# Nanobody substitutions at a helical face of a LysR-family regulator

The binder covers a helical surface of a LysR-family transcriptional regulator from Bacillota, where arginines and glutamates lie among tyrosines and leucines. The target sequence may represent just one domain. All structures and outcomes here come from computational prediction, and real binding may differ.

Target sequence: MDTRDLRCFRLVYEEGSINKAAGELFITPQGLRRIIRKLEYEFQAVLFERTSTGTIPTEYGDYLYTHSRELLYHMENIK

Starting nanobody (VHH): QVKLEESGGGLVQAGGSLRLSCAASGSTFSKLIMGWFRQAPGKEREFVADISSGRGITYYADSVKGRFTIYRDNYKNTVYLQMNSLKPEDTAVYYCNAYSYATGVDYWGQGTQVTVSS

The two are predicted to dock like this:
């Protein structure tokens, strides 16, 4: 897991759409799904559920979103 | 490249209010996470609040929850921090921040002084 994986996760959370997030990250939707699955494996938890209208976070997805903002700041400022 | 210019700082009595503004110039404001940090003399810079680009999801440090409100105007490329019920411990230089999920790069303003007298 690295800071890019967390950035990708956070954008999916905020957009509610893998396709929209992938476009903003300049990667394919398949690539972005692979990143999310990698995080889900590392955390042993499902982060998102697919719906007919988009992608919604699970309870663990909400937890990770809430607790990752400061984590990203500290990780990216460690030289 | 993004340039950020803060304004609205000043001297205010405890219990008072101030509104900070941060005007951004450069491309892609609507895709940036905008926020505020602050630094008191002799202390580390600390997070205050931010607001996401898309749906405007806000997040606040515990020390300011319920007193501060962040909001953005994408037409004016400006983010605001409404600070109410100010306390002397809110005294600091407040820095505007912009953050890109795509690159992981932070941009910083020069800061604006907020001084809360007792």
């Amino acid at each position: 897991m690295d800071t890019r994986d967390l950035r990708c996760f956070r954008l999916v959370y905020e957009e509610g759409s893998i396709n929209k997030a992938a476009g903003e990250l300049f990667i394919t939707p398949q690539g972005l799904r692979r990143i999310i699955r990698k995080l889900e494996y590392e955390f042993q938890a499902v982060l998102f559920e697919r719906t007919s209208t988009g992608t919604i976070p699970t309870e663990y997805g909400d937890y990770l979103y809430t607790h990752s903002r400061e984590l990203l700041y500290h990780m990216e400022n460690i030289k | 490249q993004v340039k950020l210019e803060e304004s609205g700082g000043g001297l205010v009595q405890a219990g008072g209010s101030l509104r900070l503004s941060c005007a951004a110039s450069g491309s892609t404001f609507s895709k940036l996470i905008m926020g505020w940090f602050r630094q008191a003399p002799g202390k580390e810079r600390e997070f205050v609040a931010d607001i996401s680009s898309g749906r405007g999801i806000t997040y606040y440090a515990d020390s300011v929850k319920g007193r501060f409100t962040i909001y953005r105007d994408n037409y004016k490329n400006t983010v605001y921090l409404q600070m109410n019920s100010l306390k002397p411990e809110d005294t600091a230089v407040y820095y505007c921040n912009a953050y890109s999920y795509a690159t992981g790069v932070d941009y910083w303003g020069q800061g604006t002084q907020v001084t809360v007298s007792s």

Numbering runs sequentially along each chain, without an antibody numbering scheme. Substitutions are always in the binder, and each candidate is compared with its parent, the best design so far.

## The binder loops facing target R7, R10 and E14

Candidate 1 makes T103E in CDR3, where the threonine only grazes target R7. Is that a good idea or a bad idea for binding?

Prediction: A bad idea; modelled binding drops.

No reliable pose emerges, so contacts cannot explain the loss. A nearby arginine evidently does not guarantee that a glutamate will help.

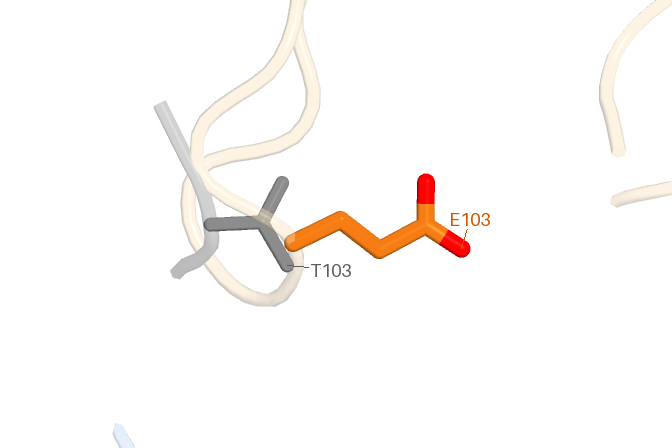
T103E is laid onto the parent's pose, with the old side chain gray and the new one orange; target residues, blue in these close-ups, are too distant to appear. The close-ups each come from a single predicted structure, whose polar contacts are dashed; the text counts only contacts that most of the models share.

Candidate 2 combines Y59F and Y101V. In CDR2, Y59 rests against target R69. In CDR3, Y101 lies against target R7, R10, L11 and E14, hydrogen bonding to R10 and E14 and, through its backbone, to R7. What consequence does the pair have?

Prediction: Binding is expected to become much weaker.

The complex cannot be modelled with confidence. Losing the polar contacts at 101 may matter, but neither substitution is tested alone.

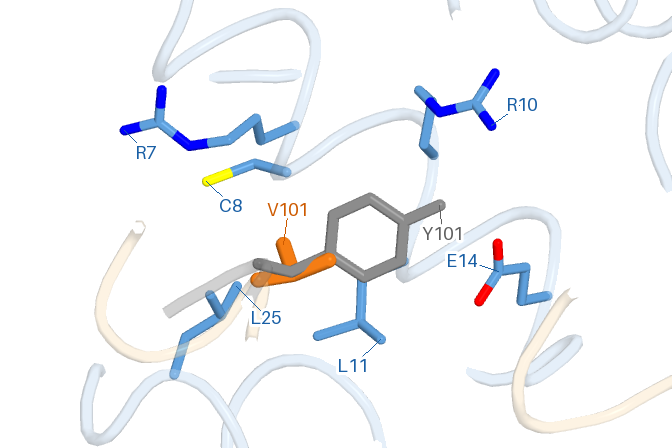
Y101V is shown with target R7, R10, L11 and E14.

Candidate 3 makes Y101D, replacing that same tyrosine on target R7, R10, L11 and E14. Is the binder improved?

Prediction: It appears so, by a wide margin.

D101 keeps the backbone bond to R7 and forms a salt bridge with R10, which plausibly outweighs its closeness to the like-charged E14. Other contacts shift too. Binder K31 pairs with target E24, S52 moves from target E14 to Y65, and Y59 hydrogen bonds to target H67. Binder D50 loses its salt bridge to target R69, and R55 its bond to the E14 backbone. This candidate becomes the parent.

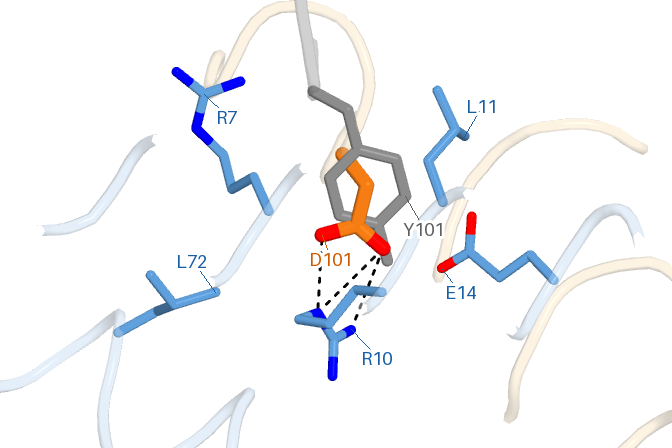
Y101D is shown with target R7, R10, L11 and E14.

## The tip of CDR2

Candidate 4 combines G54K and R55N. G54 has no steady target contact, while R55 leans on target Y13 and hydrogen bonds to its backbone. Good idea or bad?

Prediction: A good idea; computed affinity rises.

K54 forms a salt bridge with target E15, N55 only brushes Y13 and E14, and binder D101 no longer presses on E14. The positive charge may be better placed at 54 for this acidic patch, though the credit cannot be divided. Both substitutions carry forward.

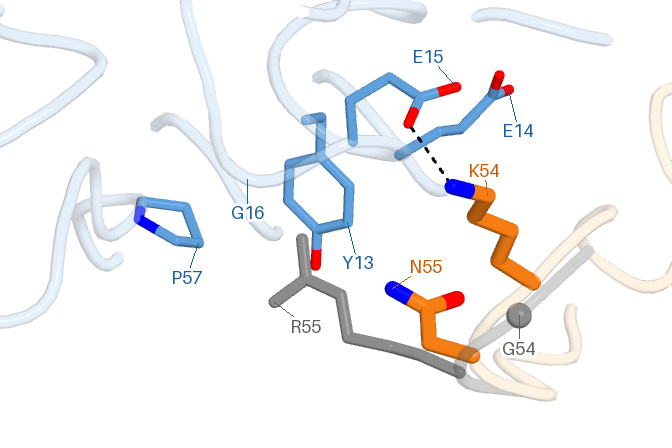
G54K and R55N are shown with target Y13, E14 and E15.

## CDR3 along target R7, R69 and E76

Candidate 5 combines Y99E and A102W. Y99 lies against target R7, R69, L72 and E76 and hydrogen bonds to E76, while the backbone of A102 bonds to R7. What does this do to binding?

Prediction: Modelled binding becomes far weaker.

There is no trustworthy pose to inspect. Glutamate might repel target E76, or tryptophan might crowd the loop, and either could be responsible.

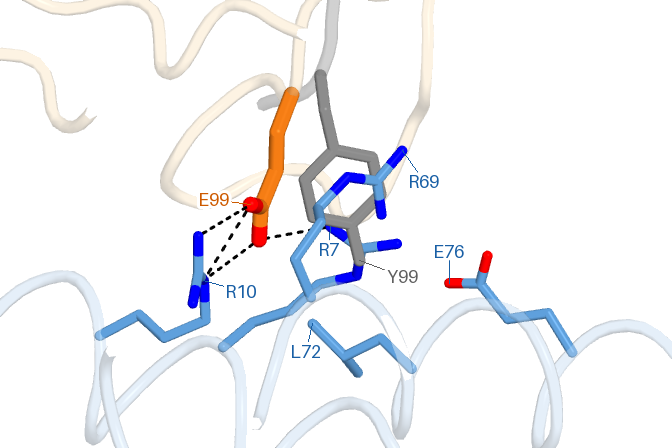
Y99E is shown with target R7, R10, R69, L72 and E76.

Candidate 6 makes D106N. The aspartate forms a salt bridge with target R69 but sits near the like-charged E76. Does this improve the binder?

Prediction: It appears not; binding worsens in the model.

N106 hydrogen bonds to both R69 and E76, and binder R45 gains contact with target Y73. In this parent, the lost salt bridge may be worth more than the relief from repulsion.

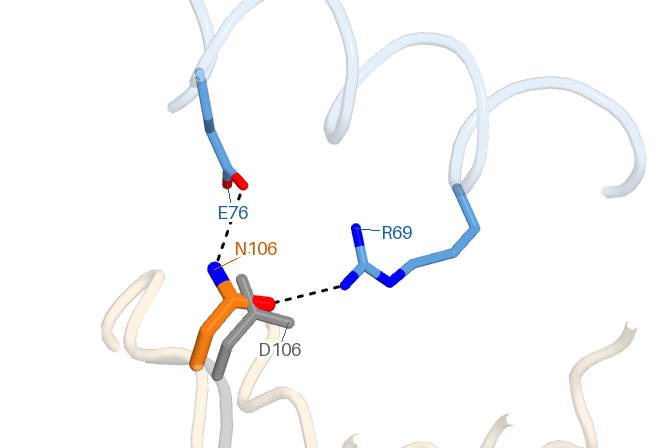
D106N is shown with target R69 and E76.

Candidate 7 makes G104I, at a glycine in light contact with target R7 and E76. Is this a good move or a bad one?

Prediction: A bad one; expected binding drops sharply.

The binder finds no convincing placement, leaving the cause uncertain. The loop may need glycine's small size or its freedom to adopt unusual backbone angles.

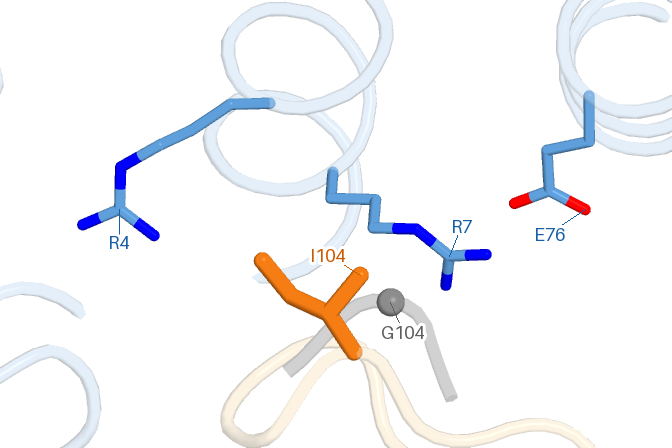
G104I is shown with target R4, R7 and E76.

Candidate 8 makes Y99N, replacing the tyrosine that spans target R7, R69, L72 and E76. What is the consequence?

Prediction: Computed binding becomes much weaker.

N99 hydrogen bonds to R7 and touches R69, but no longer reaches L72 or E76. Binder D101 gains a salt bridge to R7, yet both D101 and A102 lose their backbone bonds to it. The ring probably fills this space and helps hold the loop in position.

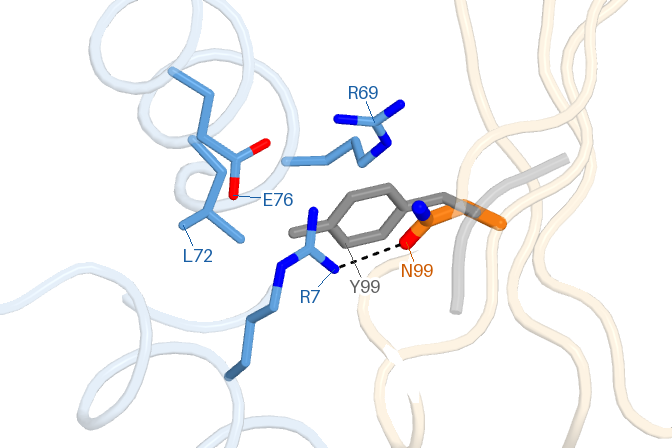
Y99N is shown with target R7, R69, L72 and E76.

Candidate 9 makes D101Y, restoring the starting residue. The aspartate pairs with target R10, touches L11, lies near E14 and bonds to R7 through its backbone. Is the binder better for it?

Prediction: It appears not; modelled binding is far worse.

The tyrosine recovers its broad contacts, including hydrogen bonds to R10 and E14. Binder K54 gains a salt bridge to target E24 and N55 settles against E14, while S52 leaves target Y65 and Y59 leaves H67. Pairing charges with R10 seems more valuable here than covering more surface.

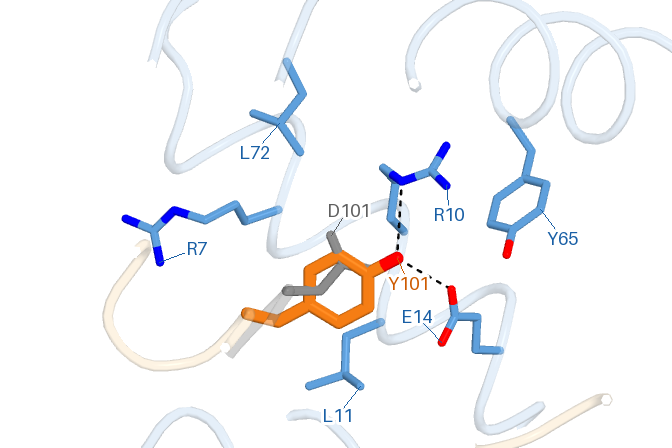
D101Y is shown with target R7, R10, L11 and E14.

## Around target E24, Y65 and R69

Candidate 10 combines K31H in CDR1 with N97Q in CDR3. K31 forms a salt bridge with target E24, and N97 hydrogen bonds to target R69. Good idea or bad?

Prediction: A bad idea; predicted affinity falls steeply.

H31 scarcely reaches E24, while Q97 keeps the bond to R69. Binder Y59 loses its bond to target H67, and Y99 slips off target L72. The missing lysine charge or the longer amide could each be at fault.

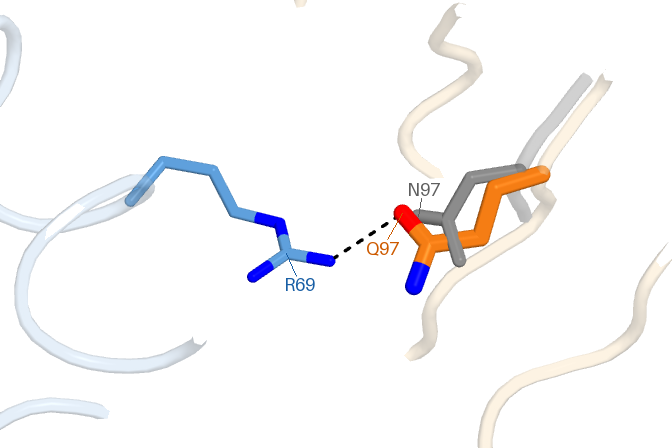
N97Q is shown with target R69.

Candidate 11 combines K54F and D106S. K54 has a salt bridge to target E15, and D106 has one to R69 while lying near E76. How does binding respond?

Prediction: Binding is expected to stay about the same.

F54 rests against target E14, S106 is marginally in touch with R69, and binder S52 gains a hydrogen bond to target Y65. New contacts and reduced repulsion may offset the lost salt bridges. The parent stays.

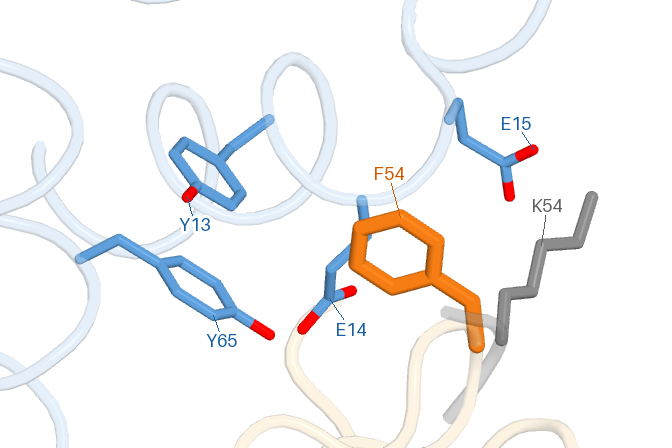
K54F is shown with target Y13, E14, E15 and Y65.

Candidate 12 combines I57V and Y59V in CDR2. I57 sits against target Y13 and Y65, while Y59 touches T66 and H67 and hydrogen bonds to H67. Is this an improvement?

Prediction: It appears so; modelled binding strengthens.

V57 keeps the isoleucine's partners, and V59 meets Y65 and T66. In the binder framework, F37 and F47 gain contact with target R69, and R45 with Y73, while binder D50 and S52 ease away from R69 and Y65 respectively. The smaller side chains may together let the framework settle closer. Both carry forward.

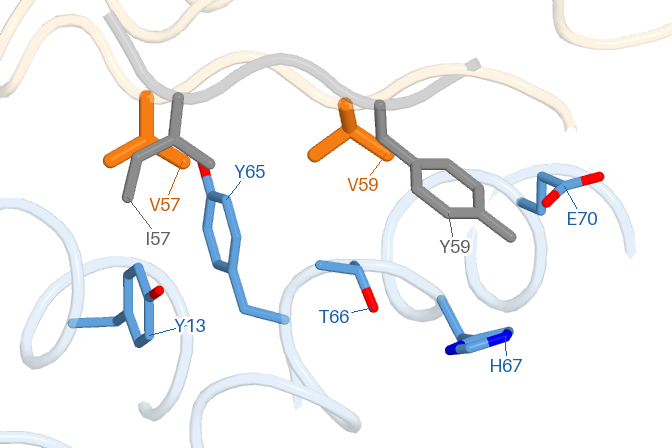
I57V and Y59V are shown with target Y13, Y65, T66 and H67.

Candidate 13 combines D50N and D101N. D50 now only skims target R69. D101 pairs with target R10, touches L11 and bonds to R7 through its backbone, with E14 nearby. Is removing these charges a good idea or a bad one?

Prediction: A bad one; computed binding drops.

N50 lightly touches R10 and R69. N101 keeps the backbone bond and hydrogen bonds to R10 and E14, and binder S52 also bonds to E14. Losing the R10 salt bridge fits the other results at 101, although D50N may contribute.

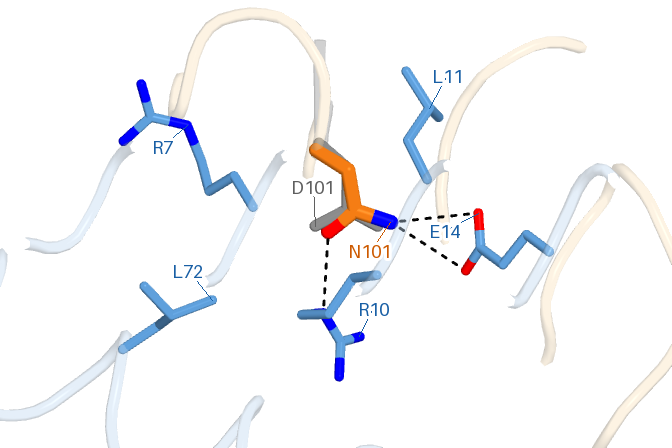
D101N is shown with target R7, R10, L11 and E14.

Candidate 14 makes D106N in the current parent, where the aspartate still pairs with target R69 near E76. What follows for binding?

Prediction: Very little; modelled binding is essentially unchanged.

N106 again hydrogen bonds to R69 and E76. Its contacts do not explain why it costs less than in candidate 6, though the added framework contact with R69 might make the salt bridge less important. The parent keeps D106.

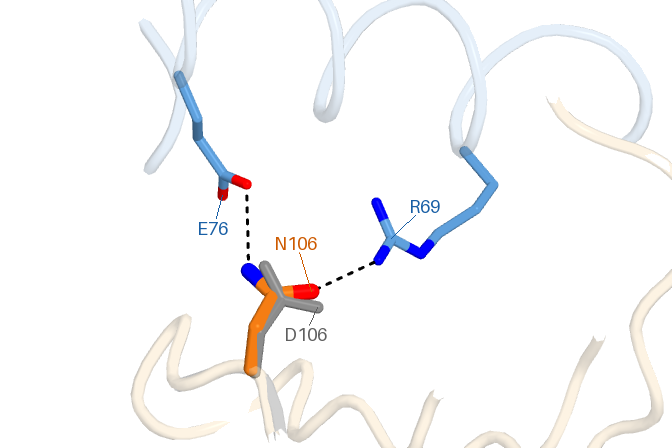
D106N is shown with target R69 and E76.

## CDR1 facing target R10, E14 and Y65

Candidate 15 makes I33F, at an isoleucine that only brushes target R10, E14 and Y65. Is the binder improved?

Prediction: It appears not; expected binding is much worse.

F33 makes firmer contact with E14 and Y65, so the contacts alone do not explain the decline. A ring may be too bulky for this spot.

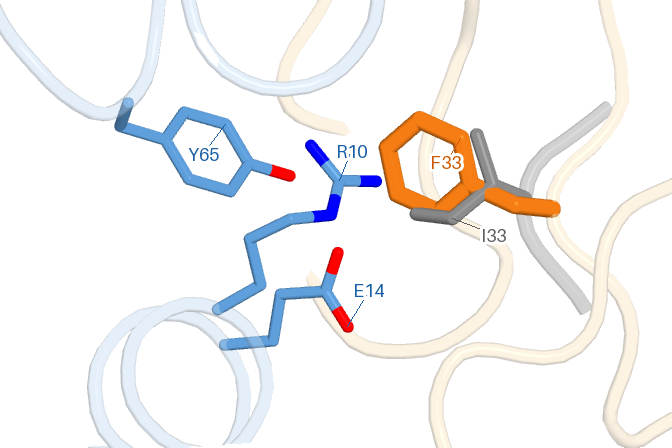
I33F is shown with target R10, E14 and Y65.

Candidate 16 makes I33Y, at that same isoleucine lightly touching target R10, E14 and Y65. Good idea or bad?

Prediction: A bad idea; modelled affinity falls heavily.

Y33 presses against these residues and hydrogen bonds to Y65, but binder F47 loses target R69 and V59 loses Y65. With both aromatics faring poorly, crowding is a reasonable inference.

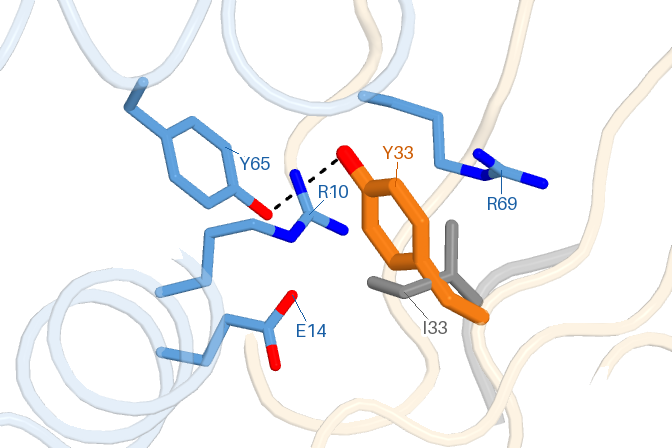
I33Y is shown with target R10, E14, Y65 and R69.

## The whole interface

The best design is candidate 12, carrying G54K, R55N, I57V, Y59V and Y101D. Its interface is modelled with confidence, and it is predicted to bind far better than the starting nanobody.

Final sequence: QVKLEESGGGLVQAGGSLRLSCAASGSTFSKLIMGWFRQAPGKEREFVADISSKNGVTVYADSVKGRFTIYRDNYKNTVYLQMNSLKPEDTAVYYCNAYSDATGVDYWGQGTQVTVSS

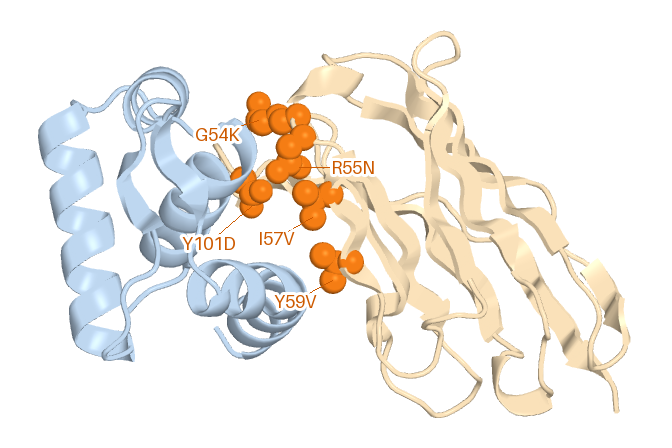
The final complex shows the target in pale blue and the binder in pale orange, with side chains that differ from the start as orange spheres.

The predictions most clearly favor aspartate at binder position 101, paired with target R10, and tyrosine at 99, reaching across target R7, R69, L72 and E76. The backbone at 101 and 102 holds target R7.

In CDR2, they favor lysine at 54, facing target E15 and E24, together with asparagine at 55, although the lysine does not appear essential. They also favor compact valines at 57 and 59 as a pair, against target Y13, Y65 and T66. Binder F37, R45, F47 and W108 cover the stretch from target R69 to Y73, while N97 and D106 give R69 polar partners. The charge at 106 seems dispensable in the final design.

The predictions disfavor aromatic rings at binder position 33, isoleucine in place of G104, glutamate at 103, a short polar residue at 99, and the K31H and N97Q pair. On this surface, well-placed charges and side chains that fit appear to count for more than added contact.